Researcher: The target is the E3 SUMO-protein ligase NSE2: MIVTQSQTNFICPITQLEMKKPVKNKVCGHTYEEEAIVRMIESKHRRRKKACCPKIGCSHTDVKMSDLVQDEALRRAIESHNKKRNRHSE

The starting nanobody is: QVQLQESGGGLVQAGGSLRLSCAVSGINFDDSILYWYRQAPGKQRELVAIIYDDGGTRYADSAKGRFTISRDNTKNTVYLQMDNLKPEDTAVYYCNAYANKLNYWGQGTQVTVSS

Where do they meet?

Modeller: The binder's CDR1 and CDR2 face a helical stretch of the target carrying M40, S43 and the basic R39, K44, R46 and R47. CDR3 and several framework residues meet the target loops around P13 to L17 and C53 to S59. Numbering is sequential along each chain, with no antibody scheme. Every structure and outcome here is computed, and none comes from an assay.

Researcher: The first trial is F29S+D30Y in CDR1. F29 has no steady contact, and D30 makes a backbone hydrogen bond to target R47. Is binding up, down or flat?

Modeller: Down, in the prediction, and the variant has no reliable pose. F29 may support the loop's shape, or D30 may suit the basic surface nearby, but the effects cannot be separated. The start remains the working design.

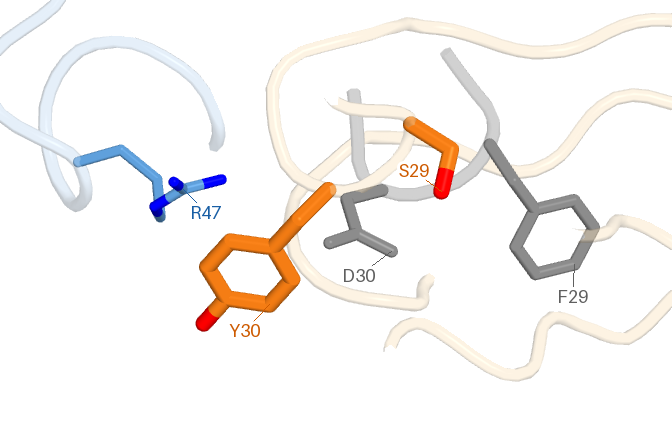
F29S+D30Y near target R47, with old side chains gray, new ones orange and target residues blue. Throughout, dashed lines are the polar contacts of just the one model drawn; the text follows the consensus of the predictions, so the two can differ.

Researcher: In CDR2, Y52 rests against target R39, while D54 hydrogen-bonds to target S43 and forms a salt bridge with R46. What is Y52D+D54E likely to do to binding?

Modeller: It is predicted to diminish it, so neither change stays. The binder cannot be placed with confidence. Losing the aromatic ring or lengthening the acid could each spoil the fit against the helix.

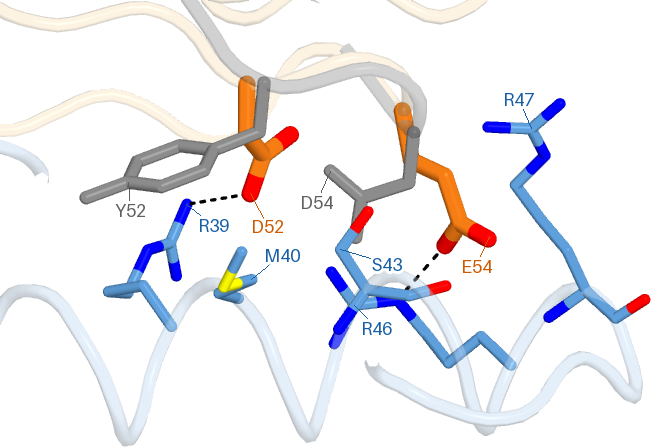
Y52D+D54E beside target R39, M40, S43, R46 and R47.

Researcher: N28 in CDR1 has no steady partner, and Y98 in CDR3 lies against target P54. Which way does binding move with N28T+Y98L?

Modeller: Neither way, as modelled, and the pair is not kept. T28 and L98 make no steady contacts, and binder N103 stops packing against target Q16. Those losses seem either cheap or offset.

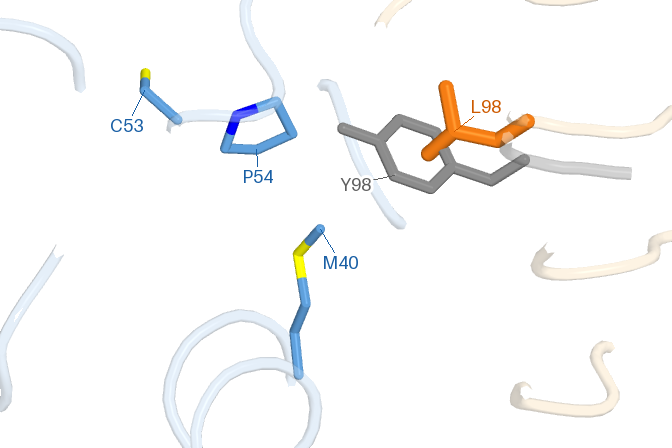
Y98L with target M40, C53 and P54.

Researcher: D54A+N103H replaces the acid that engages target S43 and R46, and a CDR3 asparagine that hydrogen-bonds to target Q16. How would you summarise the consequence?

Modeller: Greatly enhanced predicted binding, and this becomes the working design. A54 gives up the salt bridge but keeps the backbone hydrogen bond to target S43, and nestles against S43, R46 and R47. H103 lies against target Q16 and hydrogen-bonds to the backbone of P13. Binder Y52 also gains target M40, and binder D53 adds a backbone bond to S43. Alanine may let CDR2 sit closer while histidine reaches a new partner, but neither can take the credit alone.

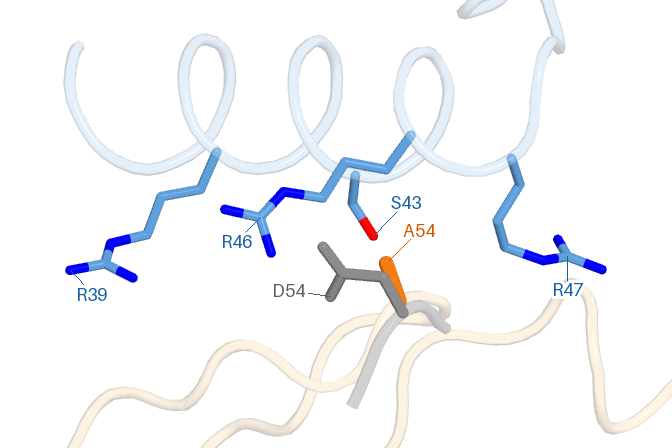
D54A among target R39, S43, R46 and R47.

Researcher: Binder Y52 now lies across target R39, M40 and S43. What would you expect from Y52N?

Modeller: Expect much weaker binding, so tyrosine stays. No dependable pose emerges. Asparagine is probably too small and polar to replace a ring covering that much of the helix.

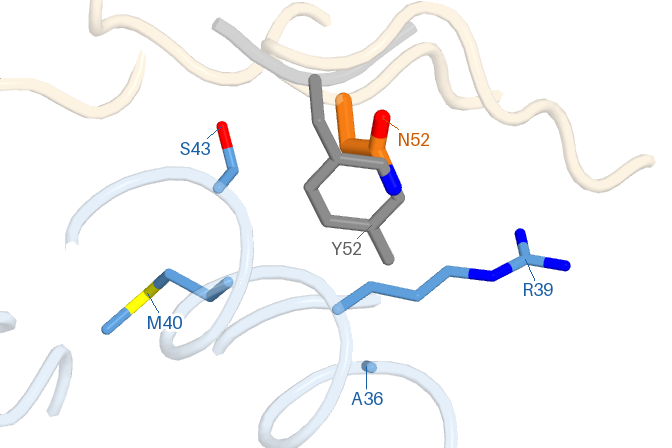
Y52N facing target A36, R39, M40 and S43.

Researcher: Binder D53 hydrogen-bonds to target S43 and forms salt bridges with K44 and R47, while binder R58 pairs with target E35. Up, down or flat after D53E+R58D?

Modeller: Far down, by prediction, with no trustworthy pose, and both are discarded. An aspartate at 58 could repel target E35, and the longer acid at 53 could disrupt its network.

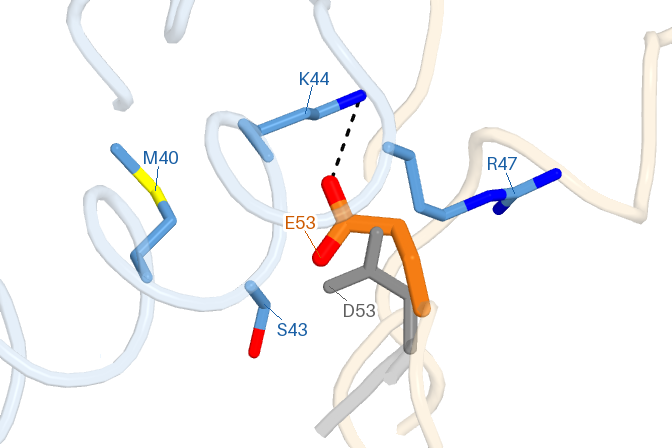
D53E with target M40, S43, K44 and R47.

Researcher: What is D53E alone likely to do, given the aspartate's same bonds to target S43, K44 and R47?

Modeller: It is predicted to diminish binding sharply, again without a settled pose, so D53 stays. Glutamate keeps the charge and adds just one methylene, which suggests that the site needs the carboxylate at a precise distance. This change could account for the previous loss by itself, leaving the effect of R58D unknown.

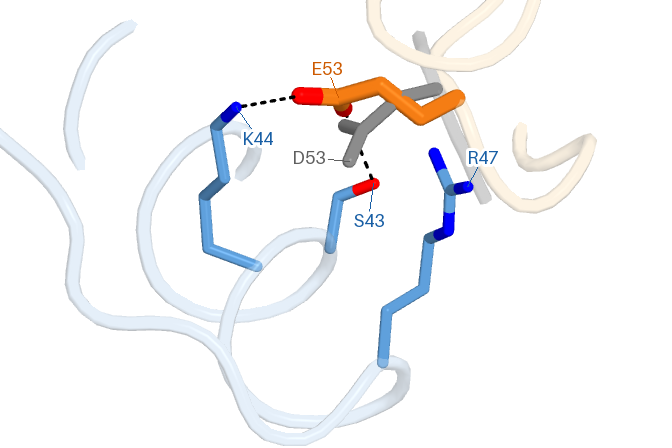
D53E beside target S43, K44 and R47.

Researcher: Binder Y98 still rests on target P54. In which direction does Y98L alone take binding?

Modeller: Upward: predicted binding improves, and L98 joins the working design. It only brushes target P13 and I14, but binder K101 now settles against target P54. Removing the ring may give CDR3 room to adjust. The earlier neutral trial included N28T and lacked D54A+N103H, so the benefit seems to depend on context.

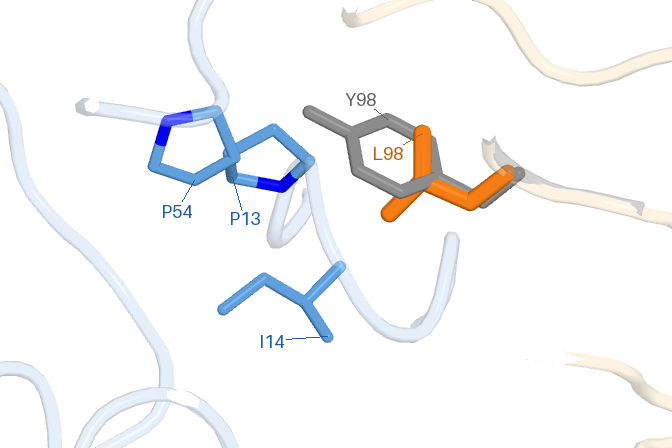
Y98L near target P13, I14 and P54.

Researcher: Y52R+L98M changes the ring spanning target R39, M40 and S43, and the leucine grazing target P13 and I14. What is the consequence?

Modeller: Greatly reduced predicted binding, with no reliable placement, and neither is kept. Arginine would bring positive charge to an already basic helix. That fits the other losses on replacing Y52, although L98M may contribute.

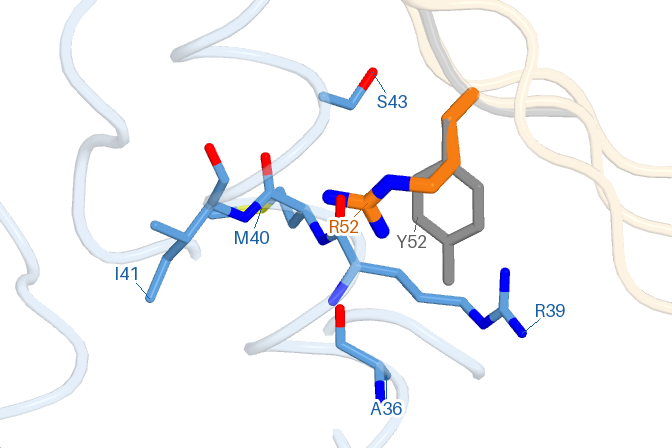
Y52R laid onto the earlier design's pose, with target A36, R39, M40, I41 and S43.

Researcher: T57 in CDR2 only just reaches target R39. What should I expect from T57D?

Modeller: Expect roughly unchanged binding, so T57 remains. The aspartate finds no steady partner. Being near a basic surface is apparently not enough for an added acid to help.

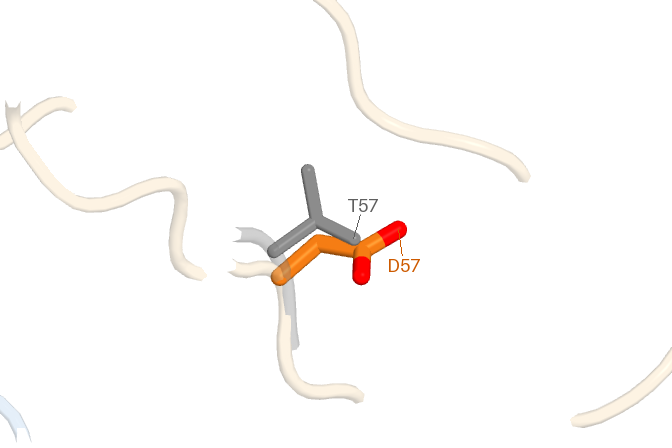
T57D, with no target residue close enough to be drawn.

Researcher: Binder Y35 in CDR1 leans on target I14 and hydrogen-bonds to its backbone. Up, down or flat after Y35L?

Modeller: Up, as computed, and L35 enters the working design. The hydrogen bond goes and leucine only grazes target I14, but binder L47 gains packing against target T15, and binder L98 against I14. The smaller side chain plausibly lets its neighbours close in, outweighing the lost bond.

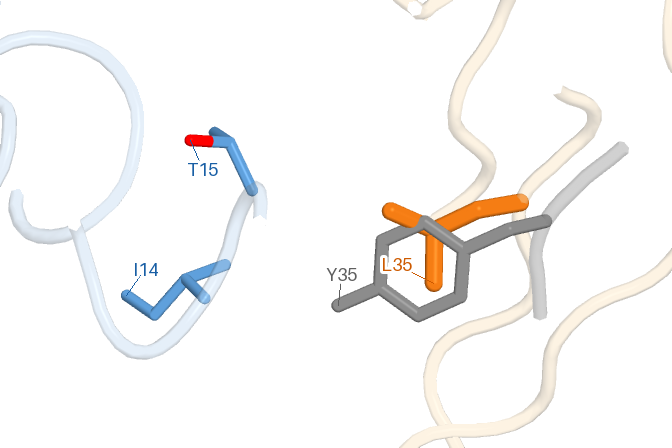
Y35L beside target I14 and T15.

Researcher: Binder I33 sits against target M40, and binder L102 against target I56. What is I33N+L102R likely to do?

Modeller: It is predicted to diminish binding greatly, and the pair is dropped. N33 hardly reaches target M40, and R102 has no steady contact. Both changes put polar groups where hydrophobic side chains meet, so from this trial either could be responsible.

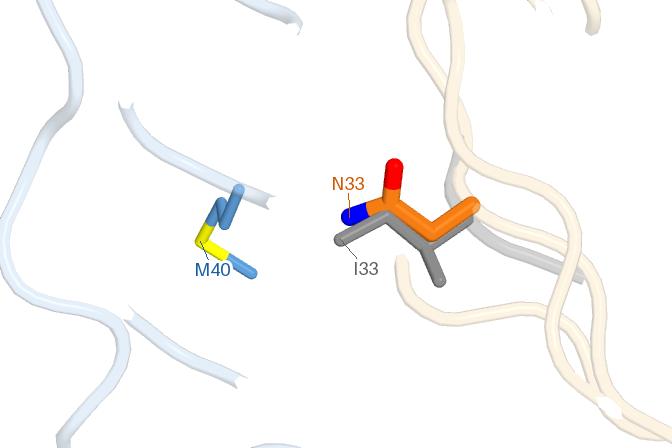
I33N next to target M40.

Researcher: Binder R58 forms a salt bridge with target E35 and also lies against the like-charged R39, while L102 touches target I56. Which way does R58I+L102R move binding?

Modeller: There is no predicted shift, and the working design stands. I58 still contacts target E35 and R39, binder Y52 gains target A36, and R102 skims target I56. Relief of repulsion may offset the lost salt bridge. Since L102R is tolerated here, I33N is the likelier cause of the previous loss.

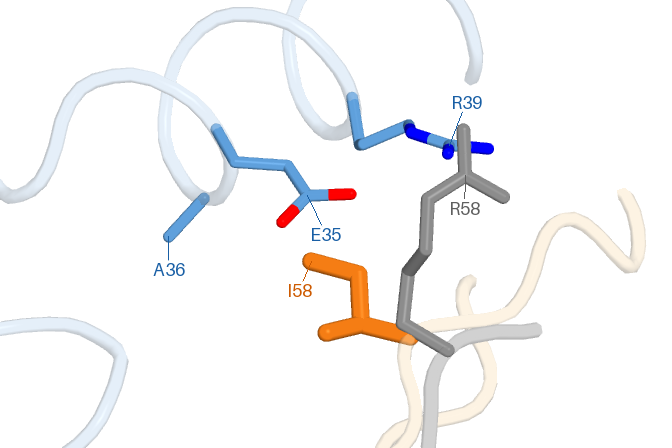
R58I with target E35, A36 and R39.

Researcher: L102G removes the side chain resting on target I56 altogether. How would you sum that up?

Modeller: Essentially unaltered binding in the prediction, so it is not carried forward. G102 has no steady contact, and binder K101 loses its hydrogen bond to the target C53 backbone and its packing against P54 and I56. Binder Y37 gains a hydrogen bond to target Q16, which may compensate. The leucine appears dispensable.

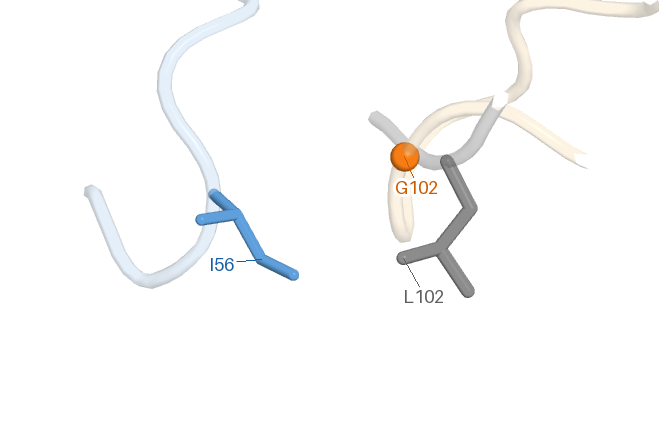
L102G near target I56.

Researcher: Binder D30 has its backbone bond to target R47, and R58 its contacts with target E35 and R39. What would you expect from D30S+R58I?

Modeller: Expect about the same binding, with neither change adopted. S30 keeps the backbone bond, which needs no acidic side chain, and I58 again rests against target E35 and R39.

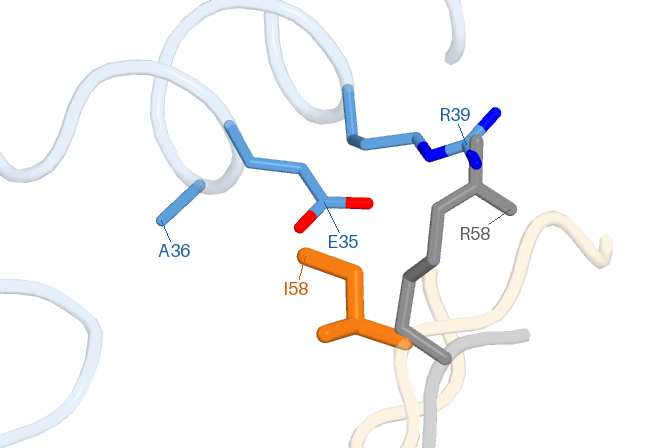
R58I facing target E35, A36 and R39.

Researcher: R58W replaces that same arginine, paired with target E35 and close to R39. Up, down or flat?

Modeller: Flat, as modelled, so R58 stays. Tryptophan lies against both residues and hydrogen-bonds to E35, while binder T57 gains a backbone bond to target R39. Arginine, isoleucine and tryptophan all provide packing here, which may be why they fare alike.

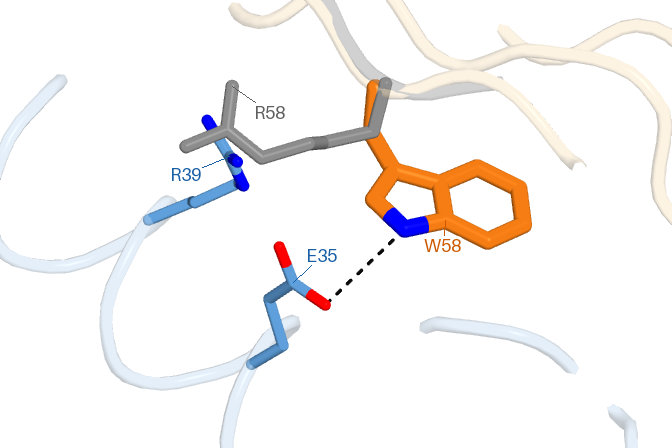
R58W beside target E35 and R39.

Researcher: D31 in CDR1 makes a backbone hydrogen bond to target K44 and salt bridges with R47 and K49. What is D31E likely to do?

Modeller: Likely nothing to predicted binding, and it is not kept. E31 holds on to target K44 and K49 but loses R47, as does binder D30. This position seems more forgiving of extra length than 53, perhaps because the target's K49 is on a loop and can adjust.

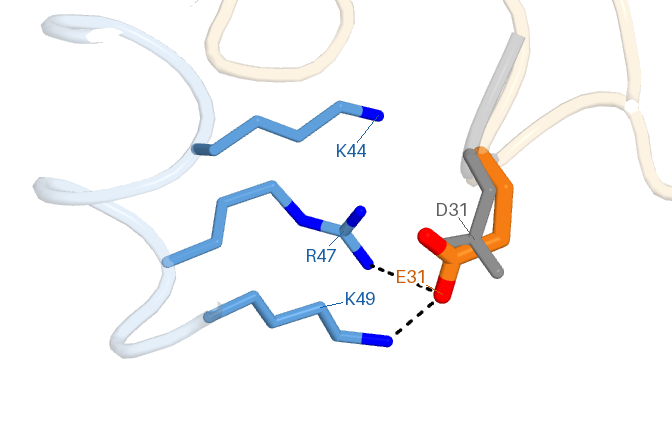
D31E with target K44, R47 and K49.

Researcher: Which design is best overall?

Modeller: The one carrying Y35L+D54A+Y98L+N103H. It has a confidently modelled interface and far better predicted binding than the start. Its sequence is: QVQLQESGGGLVQAGGSLRLSCAVSGINFDDSILLWYRQAPGKQRELVAIIYDAGGTRYADSAKGRFTISRDNTKNTVYLQMDNLKPEDTAVYYCNALANKLHYWGQGTQVTVSS

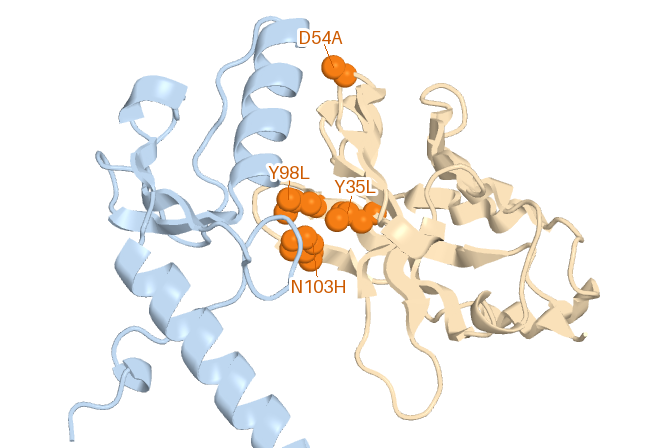
The whole final complex, with the target pale blue, the binder pale orange and the side chains that differ from the start as orange spheres.

Researcher: What does this target want from a binder?

Modeller: Against the target's basic helix, the predictions favor tyrosine at binder position 52, spanning target R39, M40 and S43, and a short acid at 53, engaging S43, K44 and R47. They probably also favor a hydrophobic residue at binder position 33 against target M40. Alanine at 54 and histidine at 103 are favored as a pair. Near target I14, leucines at binder positions 35 and 98 do better than tyrosines in this background, apparently by letting neighbours pack.

Binder positions 57, 58 and 102 tolerate some variety, as do 30 with serine and 31 with glutamate, so an extra charge or contact need not bring a gain. The predictions argue against lengthening D53, replacing Y52 with a small polar or charged residue and, less certainly, making I33 polar or combining F29S with D30Y.